# Fitting a Minibinder to a GAF Domain Protein

The surface our binder covers is mostly helical. A stretch near the target's N-terminus and another much later in its chain, together with nearby loops, present a mixture of nonpolar, polar and charged side chains. The target is a GAF domain-containing protein from Betaproteobacteria, and the 68-residue minibinder meets it with two helices.

Target sequence: MTQRKSTGEHLTTLMQATSKFRGDKSLAAFVLSLTREFSTRLAFITEKRVPQAHALAMADREDLKQPVYYDHRQTPCRAVLDGEVVSVPCNVADIYPGHAGLQSYLGVPLFDTTGQVIGLVAVMDERPFEDVEGIKQVLVLLAPRIAAELECVRLTRSNTGAPAPQGVFTLRSPDALPPEPVERKA

Starting binder: MFDFESMSAEELEEFRERNDRLAIELLEEIRRRGGGSDDDDEEIAYHLDVLYHREFSAAYVILRRARQ

All structures and binding effects here are computed predictions, and none is an experimental finding. Each round edits the running best, which at first is the starting binder.

## Round 1: I44V

Binder Ile44, in the second helix, grazes target Leu11 and Leu141. A colleague thinks I44V binds more poorly than the running best. Do you agree?

Result: Yes, the prediction sides with your colleague. The variant has no reliable modelled placement, so contacts cannot explain why losing one methyl group matters. Ile44 stays.

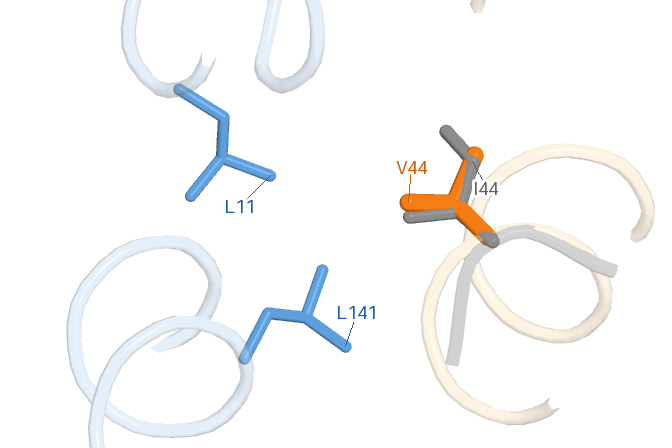
I44V overlaid on the earlier pose, with the old side chain gray, the new one orange, and target Leu11 and Leu141 blue. Each close-up shows one of several predicted models, with close polar atoms joined by dashes; only those that persist from model to model count as bonds in the text.

## Round 2: L48F/L51M

In the binder's second helix, Leu48 brushes target Leu11 and Leu141, while Leu51 has no consistent partner. Is L48F/L51M positive, negative or null for affinity?

Result: Positive, with a large predicted gain. The binder shifts, Phe48 lightly touches target Met15 and Leu141, and Met51 finds no lasting contact. Binder Tyr52 also leaves target Met15. The larger ring may suit this nonpolar patch, but such light contacts hardly explain the gain, and neither edit can claim it alone. Both carry forward.

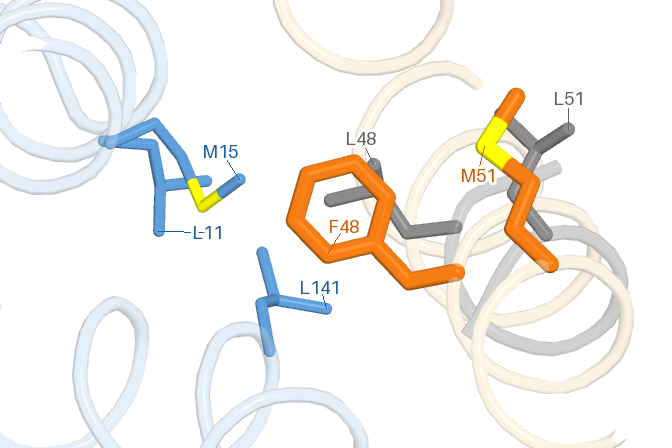
L48F/L51M with target Leu11, Met15 and Leu141.

## Round 3: D20N

Binder Asp20, in the first helix, rests against target Met15 and Ser19 and forms salt bridges with target Arg22 and Arg145. Can we order D20N without worrying about losing binding?

Result: No, predicted binding drops sharply, and no dependable pose emerges. Asparagine is about the size of aspartate but neutral, suggesting that the two arginines need a negative partner. We keep Asp20.

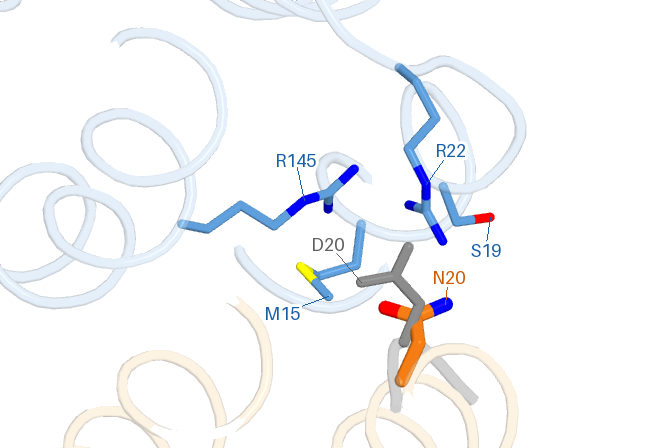
D20N with target Met15, Ser19, Arg22 and Arg145.

## Round 4: R31V/D41L

Binder Arg31, in the first helix, lies against target Glu9. Binder Asp41, in the second, hydrogen-bonds to target Gln137. Would R31V/D41L bind less well than the running best?

Result: No, it is predicted to bind better. In a shifted pose, Val31 meets target Gly8 and Glu9, and Leu41 meets target Thr7 and Gln137. Nonpolar packing may suit this end of the site better than charged groups do, though we cannot separate the two contributions. Both edits join the running best.

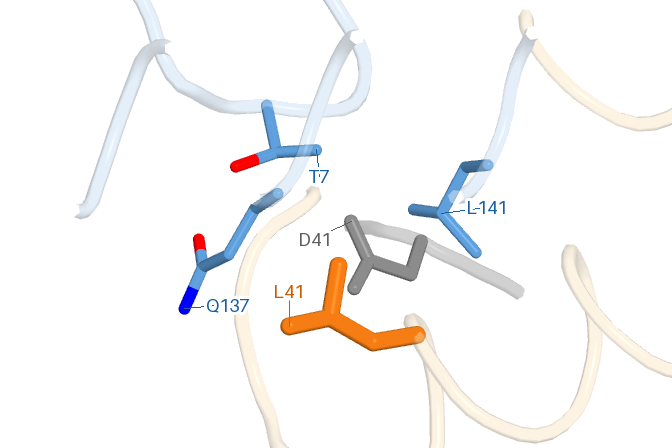
D41L with target Thr7, Gln137 and Leu141.

## Round 5: D20Q/Y52R

Binder Asp20 touches target Ser19 and bridges Arg22 and Arg145. Binder Tyr52, in the second helix, leans on target Pro144 and Arg145. Your colleague expects poorer binding from D20Q/Y52R. What is your opinion?

Result: The prediction agrees, by a wide margin. The binder moves, and Gln20 retains only the Ser19 contact. Arg52 hydrogen-bonds to the backbone of target Phe111 and touches Thr113, Pro144 and Ala148, while binder Glu13 gains a salt bridge to target Arg22. The lost charge at position 20 could account for the drop, leaving Arg52's own effect unknown. Neither edit is kept.

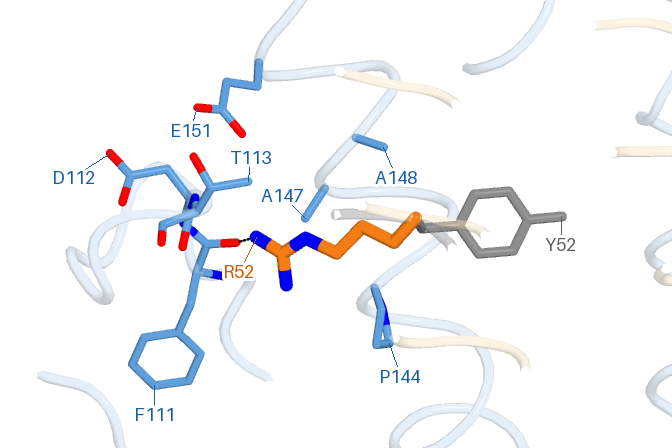
Y52R with target residues including Phe111, Thr113, Pro144 and Ala148.

## Round 6: R16F

Binder Arg16, in the first helix, forms a salt bridge with target Glu149 and lies against target Arg22 despite their like charges. How do you rate R16F: positive, negative or null?

Result: Negative, according to the prediction. Phe16 still touches target Arg22 and makes a backbone hydrogen bond with it. Losing the salt bridge may cost more than relieving the repulsion saves. Arg16 remains.

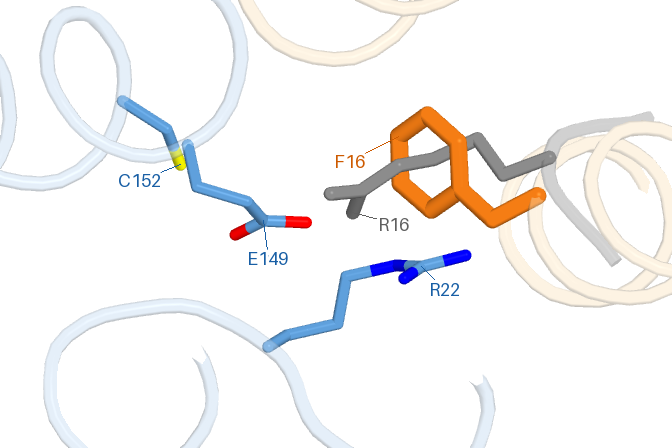
R16F with target Arg22, Glu149 and Cys152.

## Round 7: D20N/L63M

Binder Asp20 still engages target Ser19, Arg22 and Arg145. Binder Leu63, late in the second helix, sits against target Cys152 and Leu155. Can we order D20N/L63M and expect binding to hold?

Result: No, computed binding falls steeply. Asn20 hydrogen-bonds to the backbone of target Ser19 but makes no salt bridges. Met63 keeps leucine's partners and adds target Thr156. Since D20N alone fares badly in round 3, it is the likelier cause. We discard both edits.

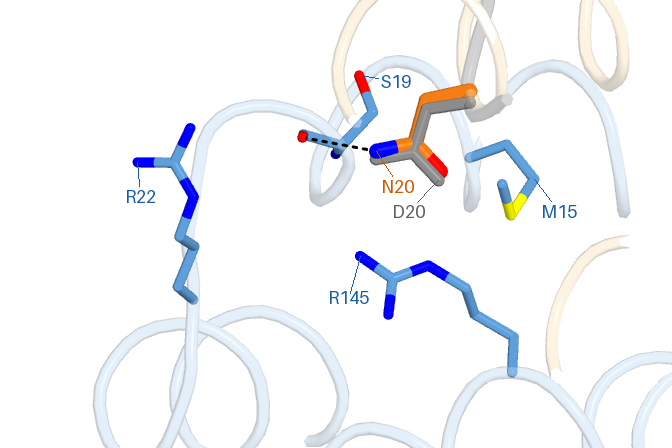
D20N beside target Met15, Ser19, Arg22 and Arg145.

## Round 8: Y52Q

Binder Tyr52 rests on target Pro144 and Arg145. Would Y52Q, which trades the ring for a flexible amide, bind less well than the running best?

Result: No, it is predicted to bind far better. Gln52 hydrogen-bonds to target Glu151 and the Phe111 backbone, and touches target Thr113, Pro144 and Ala148. As the pose adjusts, binder Phe48 gains target Leu142 and Pro144, binder Asp20 gains target Met15, and binder Phe56 loses target Cys152. The slimmer amide probably satisfies polar groups here while letting nearby side chains settle closer. Y52Q carries forward.

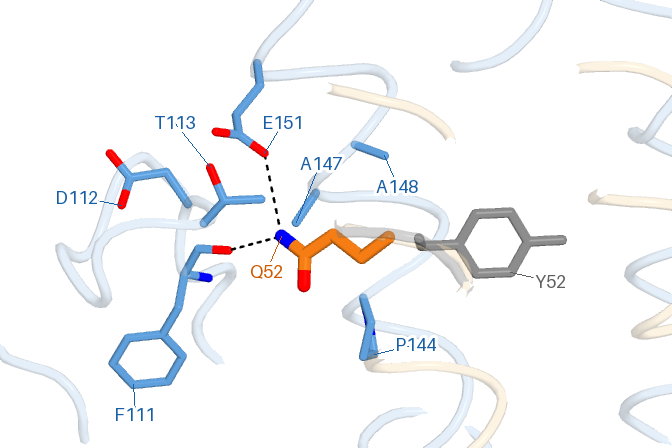
Y52Q with target residues including Phe111, Thr113, Pro144, Ala148 and Glu151.

## Round 9: L27Q

Binder Leu27, in the first helix, nestles against target Leu11 and Thr12. Is your colleague justified in thinking that L27Q binds more poorly?

Result: Yes, predicted binding is much weaker, and the variant cannot be placed with confidence. An amide probably pays for shedding water here without finding good hydrogen-bond partners. Leu27 stays.

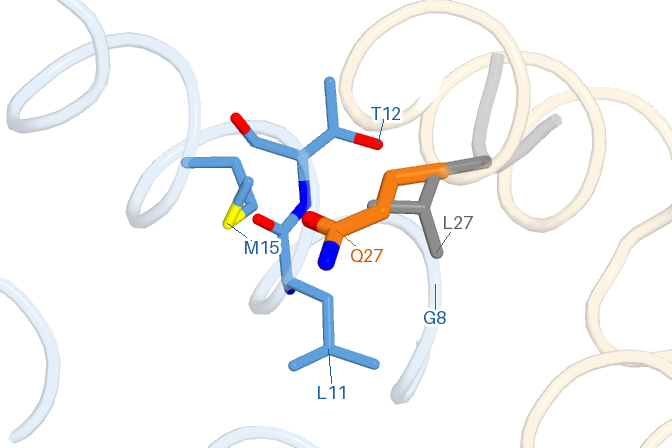
L27Q overlaid on the earlier pose, with target Gly8, Leu11, Thr12 and Met15.

## Round 10: R16Y/Q52K

Binder Arg16 now touches target Arg22 and makes a backbone hydrogen bond with it. Binder Gln52 bonds to target Phe111 and Glu151 amid Thr113, Pro144 and Ala148. Is R16Y/Q52K positive, negative or null?

Result: Strongly negative in the prediction, with no trustworthy pose to inspect. Lysine may fail to reproduce the amide's fit, but the tyrosine could also contribute, as another aromatic residue at position 16 fares worse in round 6. Neither edit survives.

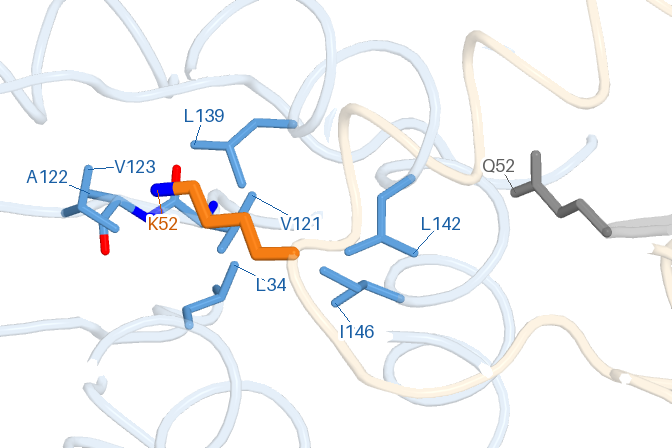
Q52K overlaid on the earlier pose, with target residues including Val121, Leu139, Leu142 and Ile146.

## Round 11: D49N

Binder Asp49, in the second helix, only skims target Pro144. Can we order D49N without fear of losing binding?

Result: No, binding is expected to drop. Asn49 skims the same proline, but binder His53 loses its hydrogen bond to the backbone of target Thr113. Perhaps the aspartate helps orient this histidine, one helical turn away. We retain Asp49.

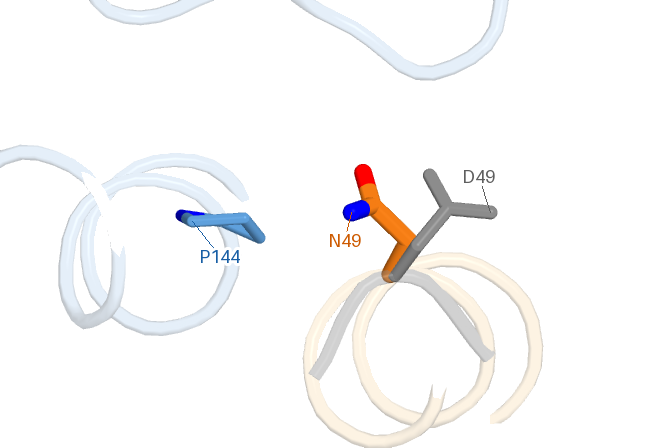
D49N with target Pro144.

## Round 12: H53Q/E55K

Binder His53 touches target Thr113 and bonds to its backbone. Binder Glu55, on the same helix, forms a salt bridge with target Arg22 and contacts Arg145 and Ala148, close to the like-charged Glu149. Would H53Q/E55K bind less well than the running best?

Result: Yes, far less well, as modelled. Gln53 has no stable contact. Lys55 pairs with target Glu149 but brings positive charge beside Arg22 and Arg145. Although binder Glu13 gains a bridge to target Arg22, binder Asp20 and Met51 lose target Met15, and binder Leu41 loses target Gln137. Repulsion and the missing loop contact may both matter. Both edits are dropped.

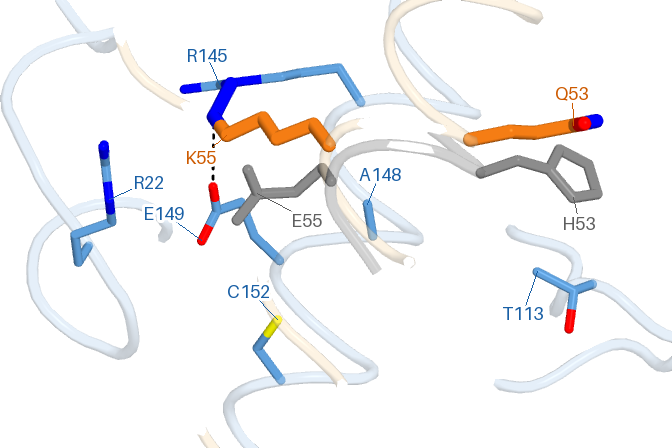
H53Q/E55K with target residues including Arg22, Thr113, Arg145 and Glu149.

## Round 13: F56N

Binder Phe56, in the second helix, lies across target Thr113, Glu151 and Leu155. Your colleague suspects that F56N binds more poorly. Would you say the same?

Result: Yes, the predicted loss is large, and no convincing pose appears. A small polar side chain probably cannot cover the surface that the ring does. Phe56 remains.

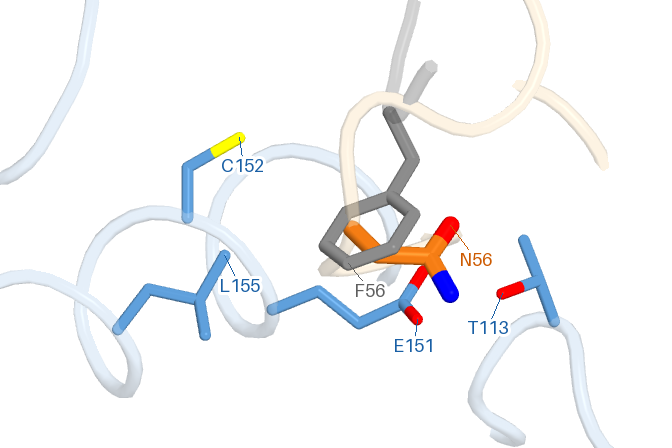
F56N overlaid on the earlier pose, with target Thr113, Glu151, Cys152 and Leu155.

## Round 14: E28P

Binder Glu28, within the first helix, hydrogen-bonds to target Gln16. Would you call E28P positive, negative or null for affinity?

Result: Negative, with a steep computed decline and an uncertain placement. Proline cannot make that side-chain bond and also lacks the backbone NH that a helix uses, so the loss may reflect a distorted helix as well as a missing contact. We keep Glu28.

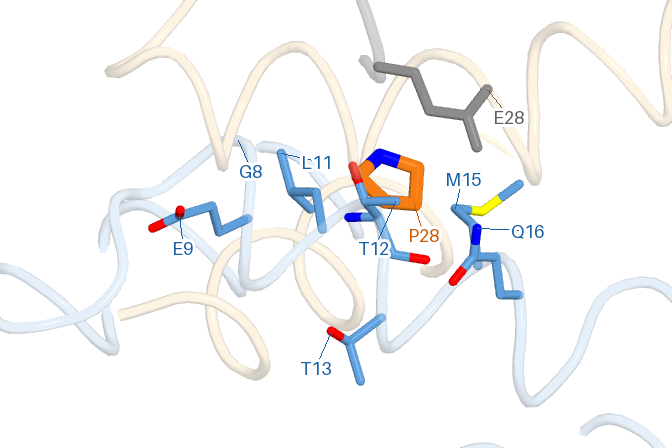
E28P overlaid on the earlier pose, with target residues including Thr12, Met15 and Gln16.

## Round 15: R67Y

Binder Arg67, at the end of the second helix, hydrogen-bonds to the backbone of target Leu155. Is R67Y safe to order if we want to preserve binding?

Result: No, predicted binding falls a long way. Tyr67 makes no persistent contact with the target. Arginine's long, flexible side chain probably reaches a backbone carbonyl that the rigid ring cannot. Arg67 stays.

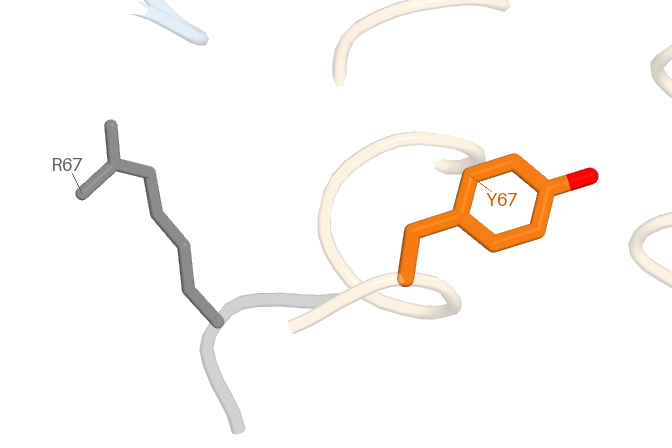
R67Y with the old binder overlaid on the new pose and no target residue near enough to draw.

## Round 16: I24Y

Binder Ile24, in the first helix, fits against target Met15 and Gln16. Would I24Y bind less well than the running best?

Result: Yes, it is predicted to bind much less well. With no settled pose, we can only infer that tyrosine is too bulky for the space between the binder and target helices. Ile24 is retained.

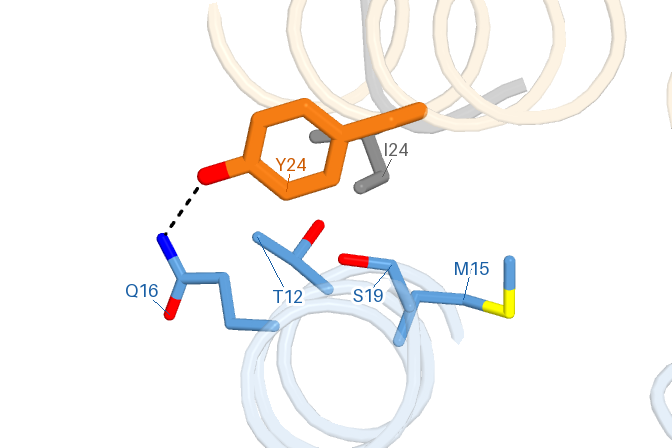
I24Y with target Thr12, Met15, Gln16 and Ser19.

## What does this target want from a binder?

The overall best comes from round 8. It carries R31V/D41L/L48F/L51M/Y52Q and is predicted to bind far better than the starting design.

Final binder: MFDFESMSAEELEEFRERNDRLAIELLEEIVRRGGGSDDDLEEIAYHFDVMQHREFSAAYVILRRARQ

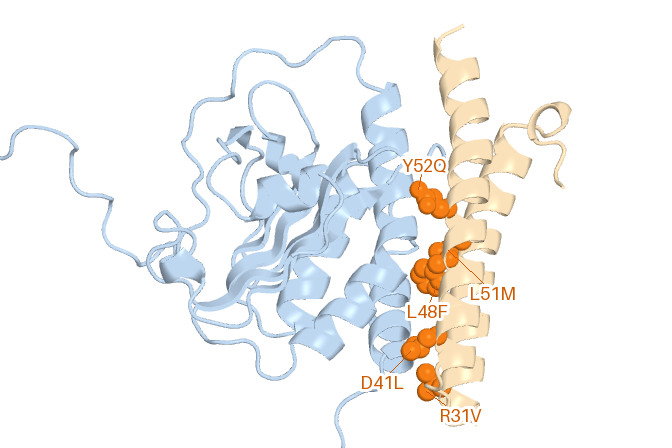
The final complex, with the target pale blue, the binder pale orange, and side chains that differ from the start as orange spheres.

The predictions favor negative charge facing target Arg22 and Arg145. Binder Asp20 is the clearest case, while support for Glu55 comes from a paired edit. They also favor well-placed hydrogen bonds: binder Gln52 to target Phe111 and Glu151, binder His53 to the target's Thr113 backbone, and binder Arg67 to its Leu155 backbone.

Around these polar contacts, the predictions favor nonpolar side chains of suitable size: aliphatic Ile24, Leu27 and Ile44 on the binder, and a ring at Phe56. Binder Phe48 with Met51, and Val31 with Leu41, are supported as pairs.

They argue against neutralizing binder Asp20, putting tyrosine at 24 or 67, placing amides at 27 or 56, shortening Ile44, introducing proline at 28, or making Arg16 aromatic. Even Asp49, which scarcely meets the target, is better left charged.